Target: UPF0225 protein XC_4246 from Xanthomonas campestris pv. campestris.

Target sequence: MSPSTPTDPCPCGRAAGYAQCCGQYHAGAAAPDAETLMRARYSAYVRRNVDYLLASWHPSTRPAELALDEGGRTTWLGLNVQRAIATGADTAEVVFLARYRIGGGSAVRMTEHSRFVREDGHWYYLDAR

Starting nanobody (VHH), numbered sequentially along the chain: EVKLVESGGGLVQPGGSLRLSCAASGRTSGIYLMGWYRQTPGKQRDLVAGILVDGLAYYGDSVKGRFTISRDNTKNTVYLQMNSLKPEDTAVYYCAARASDSDDVPSTTYWGQGTQVTVSS

Predicted complex (target, then binder):
Amino acid sequence: MSPSTPTDPCPCGRAAGYAQCCGQYHAGAAAPDAETLMRARYSAYVRRNVDYLLASWHPSTRPAELALDEGGRTTWLGLNVQRAIATGADTAEVVFLARYRIGGGSAVRMTEHSRFVREDGHWYYLDAR
Amino acid sequence: EVKLVESGGGLVQPGGSLRLSCAASGRTSGIYLMGWYRQTPGKQRDLVAGILVDGLAYYGDSVKGRFTISRDNTKNTVYLQMNSLKPEDTAVYYCAARASDSDDVPSTTYWGQGTQVTVSS
């Protein structure tokens, strides 16, 4: 891969190419904190990476199955992380806004207050408040 | 304000099928997720299925392979096709929707009134 003109910016909005940003977590690196995990999960939705979404979901709340429509009609418009808050030694919450569009429609807003837990050195998405 | 109206519940024999519907009305433009939860007396509500507006669907462990969620975004309606029903599926099924009304306030979860599904021989 040539780094001189990256053509694959990370969807999460940090100033980096995907491979050096969320791609490393999709490839197996542990996210160092809940905000980074949340950004990696957003990028997984954008890239339709179901395996990462399931693997990063806490087992107690993980759905047994994720099924993707064959659509490519969703355009993700961006992610804004508004707050990231430690709520305990191994718990955290992230408040974020994501926007997307289906086909040529109007932008749809997704605001979430998500909870995260750390177990055995790994952060997991728990649920949304 | 979002209002959810469920329909399609009822009594069915084991092995049978039902199709639940949930129509959203009111301020529906902010809905990005709809789904179904179920509850038996004295227990927490359990995830049955959810679907994002982009079509990503997810399912609870006990219904995998038997239930299918689908949506019609032009009508803000979700459907739950329930096949191979078992007595353990007996519960009140609640439609839920998550909607965002502003950029800086977390989304609100709206709940329907619930519809009873009873599976018994």

All structures and outcomes here are computed predictions, with no experimental check.

## Mutant 1: L52F, V53L, A57T

According to the prediction, L52F, V53L and A57T together make the binder far worse at holding the target. In the starting CDR2, Leu52 rests against target Tyr45, Val53 meets target Tyr100 and Ile102, and Ala57 makes a backbone hydrogen bond with target Ala67. The mutant cannot be placed reliably on the target, so contacts do not explain the loss. The starting design remains the running best.

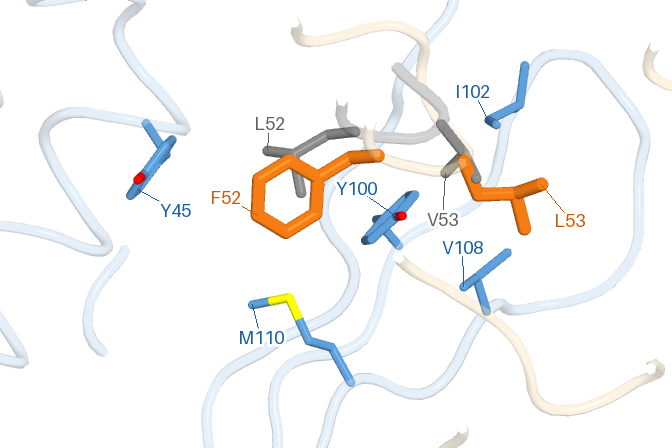
V53L and L52F near target Tyr45, Tyr100 and Ile102, with old side chains gray, new ones orange and target residues blue. Throughout, dashed lines are the polar contacts of just the one model drawn; the text follows the consensus of the predictions, so the two can differ.

## Mutant 2: L52I, A57T, V105T

The model says L52I, A57T and V105T weaken the interface. The two CDR2 substitutions put branched side chains close to the backbone, beside target Tyr45 and Ala67. The third adds a hydroxyl in CDR3, where the Val105 backbone bonds to target Thr111. With no dependable structure, the cause stays open, and none is kept.

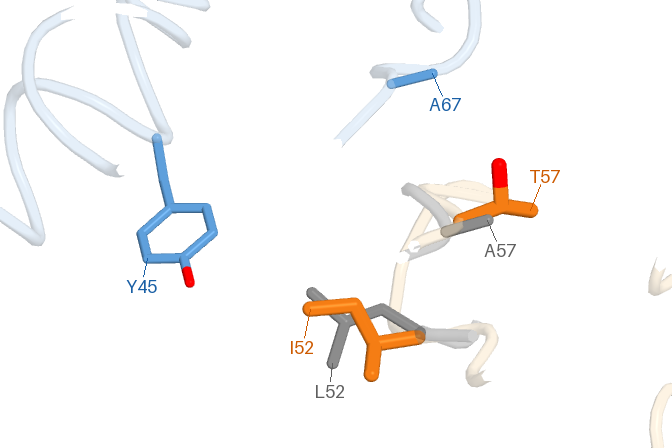
A57T and L52I beside target Ala67 and Tyr45.

## Mutant 3: S107A

Consider S107A in CDR3. Relative to the running best, predicted affinity is about the same. Ser107 bonds to target Thr111 through both its backbone and its hydroxyl. Alanine keeps the backbone bonds and gives up the hydroxyl's, while elsewhere binder Asp61 loses its contact with target Ala64. The backbone pairing seems to matter more here than the hydroxyl does. Ser107 stays.

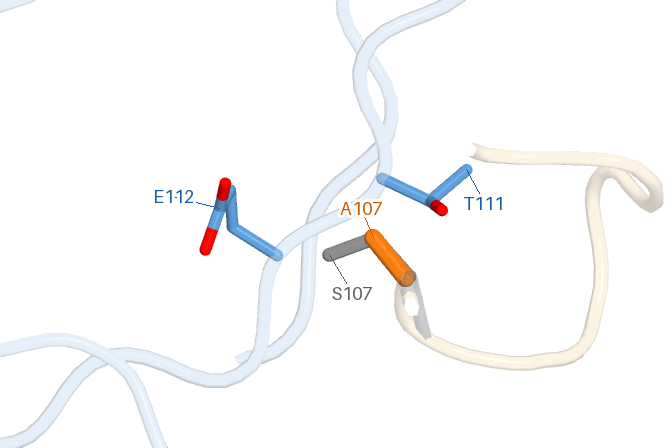
S107A next to target Thr111 and Glu112.

## Mutant 4: Y32K, V53R, D101W

The Y32K, V53R, D101W variant is predicted to bind far more weakly than the running best. Tyr32 in CDR1 lies against target Met110 and Glu112, Val53 sits by target Tyr100 and Ile102, and the backbone of Asp101 in CDR3 bonds to target Arg109. Swapping two packing side chains for long, charged ones may be costly, but there is no trustworthy pose to show it. All three are dropped.

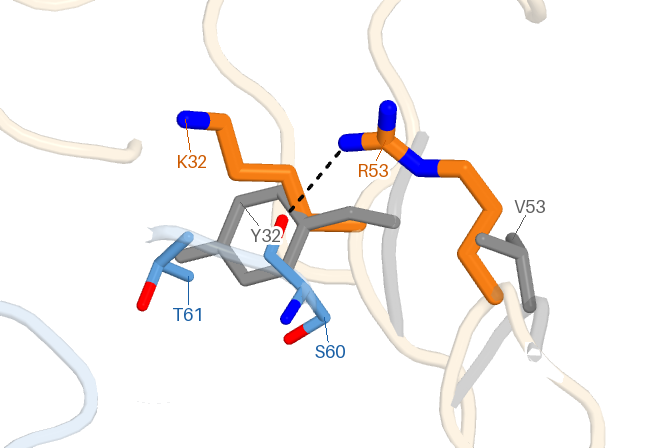
Y32K and V53R with target Ser60 and Thr61, the old binder overlaid on the new pose.

## Mutant 5: V53L, G55V, R98K

According to the prediction, V53L, G55V and R98K make the binder far better at holding the target. In CDR2, Gly55 only grazes target residues 67 to 69, whereas Val55 pairs its backbone with that of target Asp69 and leans on Thr74. The longer Leu53 keeps target Tyr100 and trades Ile102 for Trp76. Between them, binder Asp54 gains contact with target Gly72 and hydrogen bonds to the backbone of Arg73 and Thr74.

In CDR3, Lys98 keeps the arginine's salt bridge to target Glu112 and its bond to the Arg129 backbone. Binder Tyr32 and Ser100 each lose a hydrogen bond to target Thr111, and Ser100 stops packing against target Arg109. A better seated CDR2 is the likeliest source of the gain, although no substitution is isolated. This mutant becomes the running best.

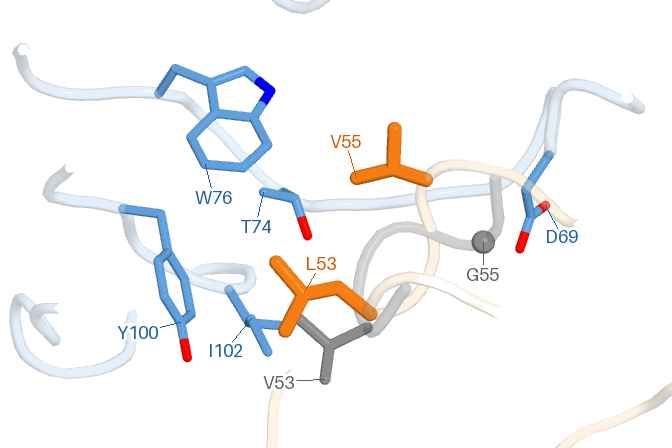
V53L and G55V among target Asp69, Thr74, Trp76, Tyr100 and Ile102.

## Mutant 6: K98D, S100L, D104T

The model says K98D, S100L and D104T, all in CDR3, greatly weaken the interface. Lys98 pairs with target Glu112, Ser100 touches target Met110 and bonds to the Thr111 backbone, and Asp104 has no steady partner. Aspartate at 98 could repel the glutamate, and leucine lacks the serine's hydroxyl. Both reasons are inferences, since the mutant's placement is uncertain. The running best is unchanged.

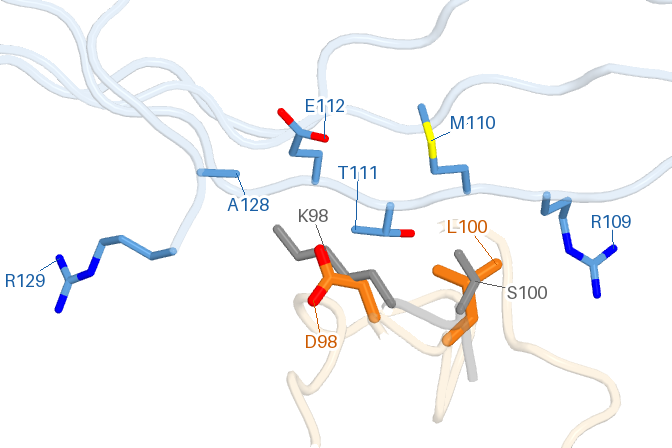
S100L and K98D near target Met110, Thr111, Glu112 and Arg129.

## Mutant 7: L52F

Consider L52F alone. Relative to the running best, predicted affinity is slightly raised. Leu52 packs only against target Tyr45, while Phe52 also reaches target Trp76 and Met110. The larger ring appears to fill this aromatic, hydrophobic patch more completely. L52F is carried forward. Like V53L, it is also part of mutant 1, so a poor combination need not rule out its members in another setting.

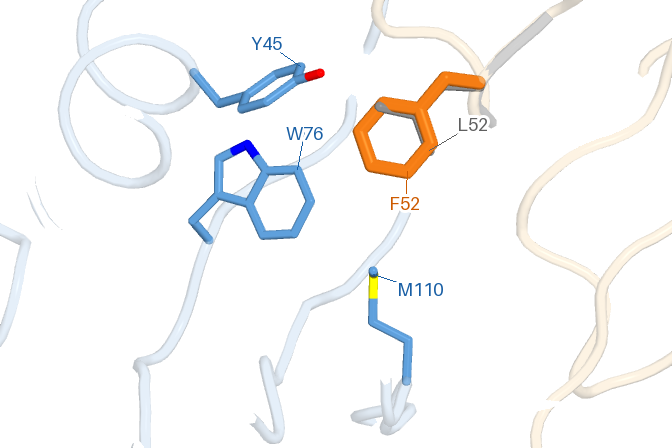
L52F against target Tyr45, Trp76 and Met110.

## Mutant 8: M34I, D54G, A57T

Set against the running best, the M34I, D54G, A57T variant is expected to bind far more weakly. Glycine removes the Asp54 side chain, which bonds to target Arg73 and Thr74, and threonine adds bulk at the backbone pairing with target Ala67. Met34 in CDR1 has no lasting target contact, so any effect there may come through the nanobody's own packing. No reliable pose separates these possibilities, and the mutant is set aside.

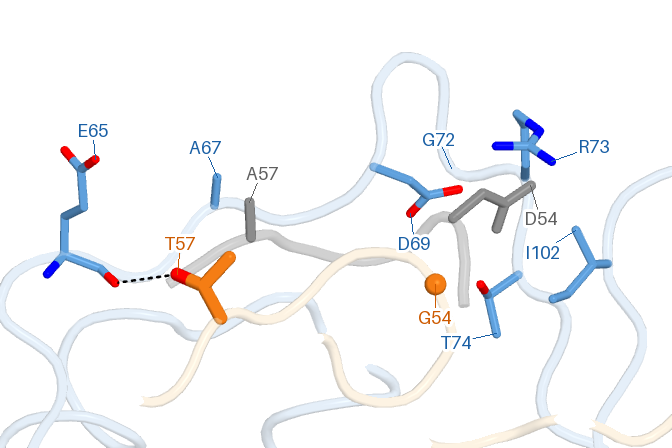
D54G and A57T with target Ala67, Gly72, Arg73 and Thr74.

## Mutant 9: D54Q, V55N, S100M

According to the prediction, D54Q, V55N and S100M leave the binder far worse at holding the target. Glutamine lengthens and neutralizes the side chain facing target Arg73 and Thr74. Asparagine puts a polar group where Val55 rests on target Thr74, and methionine removes the hydroxyl that reaches the target Thr111 backbone. Any of these could matter, but the new contacts cannot be read with confidence. None is kept.

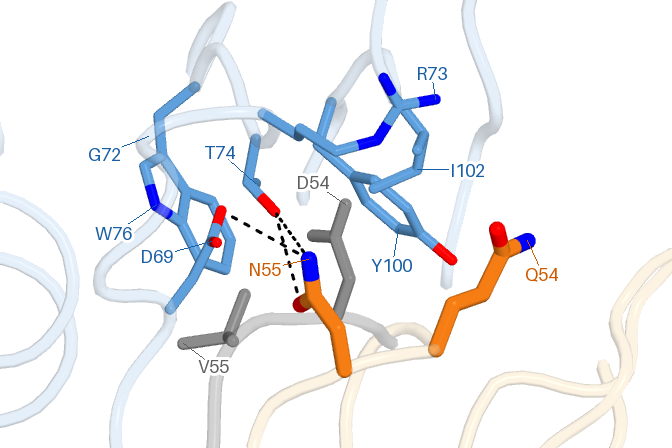
V55N and D54Q near target Asp69, Arg73, Thr74 and Trp76.

## Mutant 10: S29W, D54W, P106L

The model says S29W, D54W and P106L sharply weaken the interface. Ser29 in CDR1 just brushes target Val108, Asp54 sits against target residues 72 to 74, and Pro106 in CDR3 lies on target His113. The tryptophans may be hard to accommodate, and losing proline may loosen CDR3, though no convincing complex supports either idea. The running best stands.

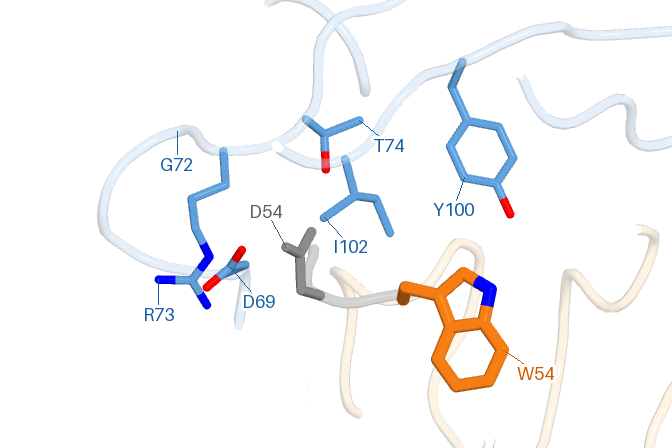
D54W beside target Gly72, Arg73 and Thr74.

## Mutant 11: V55L, K98R, V105T

Consider V55L, K98R and V105T. Predicted affinity is neither clearly raised nor lowered relative to the running best. Leu55 keeps the valine's contacts and adds target Trp76. Arg98 keeps the salt bridge to target Glu112 and also packs against it, while Thr105 loses a marginal touch on target Thr111.

Elsewhere, binder Lys75 picks up target Ile102, and binder Ser100 lets go of target Met110 and the Thr111 backbone. Gains and losses may cancel. These conservative substitutions look tolerated but are not carried forward.

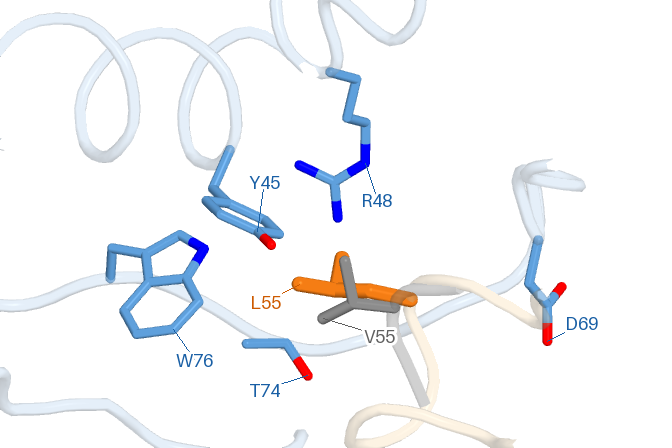
V55L near target Asp69, Thr74 and Trp76.

## Mutant 12: Y32K

The Y32K variant is predicted to bind far more weakly than the running best. Tyr32 lays its ring against target Met110 and Glu112 and hydrogen bonds to the glutamate. Lysine could in principle form a salt bridge there, yet the mutant finds no dependable pose. Opposite charge is apparently no replacement for the ring and its hydroxyl, which may also help explain mutant 4. Tyr32 stays.

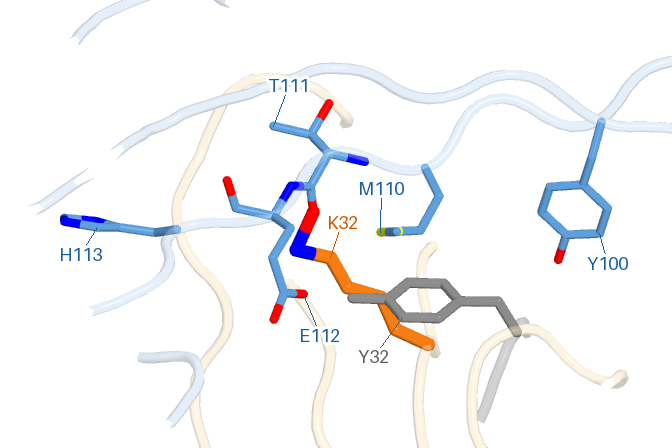
Y32K beside target Met110, Thr111 and Glu112.

## Mutant 13: D54G, A57T, V105E

According to the prediction, D54G, A57T and V105E make the binder slightly better at holding the target. Gly54 gives up the aspartate's contacts but bonds to target Thr74 through its backbone. Thr57 keeps the pairing with target Ala67, and the Glu105 backbone bonds to target Thr111, which Val105 only skims.

Binder Phe52 now reaches target Tyr100, and binder Tyr32 regains its bond to the target Thr111 backbone. Leu53 exchanges its packing against target Trp76 and Tyr100 for a backbone bond to Tyr100, and Val55 leaves target Thr74. Glycine's flexibility may let CDR2 resettle.

Mutant 8 has the same parent and shares D54G and A57T, so the difference lies in a cost of M34I, a benefit of V105E, or both. This mutant becomes the running best.

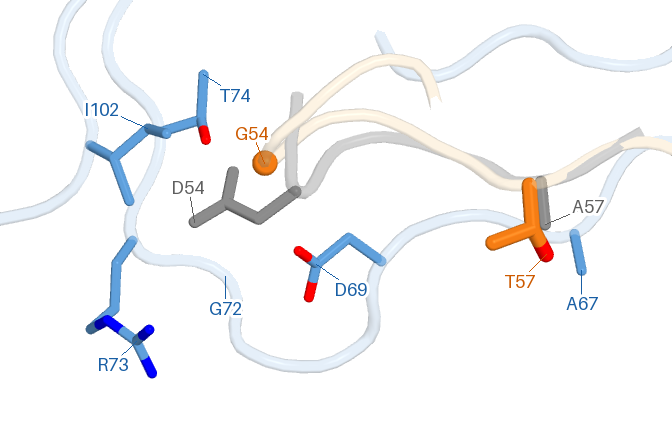
D54G and A57T with target Ala67, Asp69, Arg73 and Thr74.

## Mutant 14: Y32N, L56F, S100W

The model says Y32N, L56F and S100W greatly weaken the interface. Asparagine removes the ring that lies on target Met110 and Glu112. Phenylalanine may crowd the place of CDR2's Leu56 among target Tyr45, Leu66 and Leu68, and tryptophan is unlikely to reproduce the bonds from Ser100 to target Arg109 and Thr111. The pose is too uncertain to divide up the loss, and none is kept.

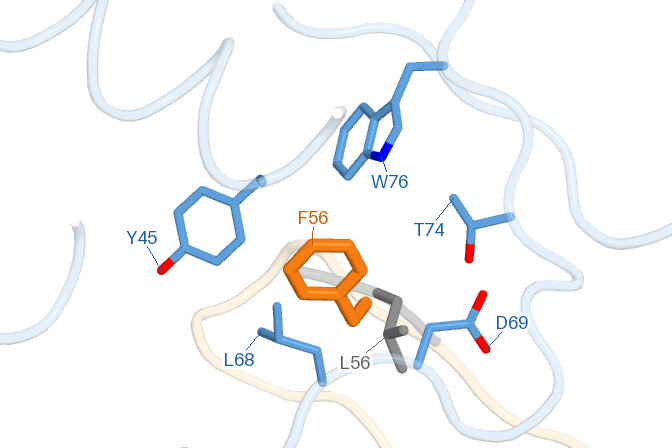
L56F with target Tyr45, Leu68 and Trp76, the old binder overlaid on the new pose.

## Mutant 15: Y32I, F52Y, S107Y

Consider Y32I, F52Y and S107Y. Relative to the running best, predicted affinity is much lower. Isoleucine cannot make the side-chain hydrogen bonds of Tyr32, Tyr52 brings a hydroxyl to a hydrophobic patch, and Tyr107 adds bulk at the pairing with target Thr111. No reliable structure emerges, but mutant 12 suggests that losing Tyr32 could be enough. The running best is retained.

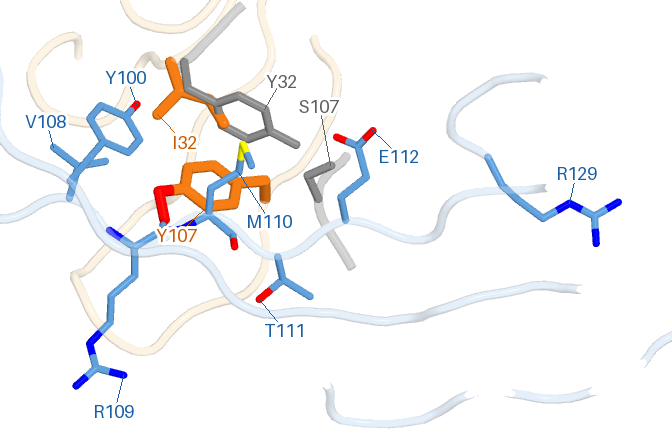
Y32I and S107Y near target Met110, Thr111 and Glu112.

## The final design and what the target wants

The best design overall is mutant 13, which carries L52F, V53L, D54G, G55V, A57T, R98K and V105E. It is predicted to bind far better than the start, with a confidently modelled interface.

Final sequence: EVKLVESGGGLVQPGGSLRLSCAASGRTSGIYLMGWYRQTPGKQRDLVAGIFLGVLTYYGDSVKGRFTISRDNTKNTVYLQMNSLKPEDTAVYYCAAKASDSDDEPSTTYWGQGTQVTVSS

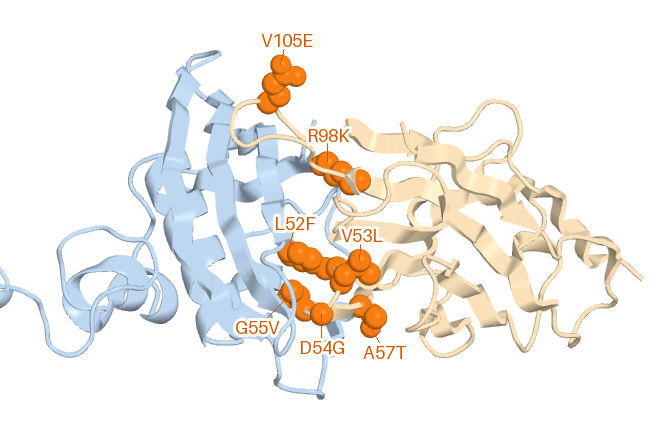
The whole final complex, with the target pale blue, the binder pale orange and side chains that differ from the start as orange spheres.

In CDR2, the predictions favor hydrophobic side chains. Phe52 and Val55 cover target Tyr45, Trp76 and Tyr100, while Leu56 and Tyr58 extend the packing to target Pro63, Leu66 and Leu68. Binder positions 55, 57 and 59 pair their backbones with the target stretch from Ala64 to Asp69, and position 54 can be aspartate or glycine, depending on context.

Around target residues 109 to 112, they favor tyrosine at binder position 32, lysine or arginine at 98 opposite target Glu112, and a small serine or alanine at 107. Binder Asp103 forms salt bridges with target Arg99 and Arg109, though it is never varied.

The clearest thing to avoid is losing Tyr32: every mutant that replaces it is predicted to be far worse. An acidic residue at 98, a large one at 54 or 100, a polar one at 55, and M34I also look unfavorable, but that evidence comes only from combined substitutions.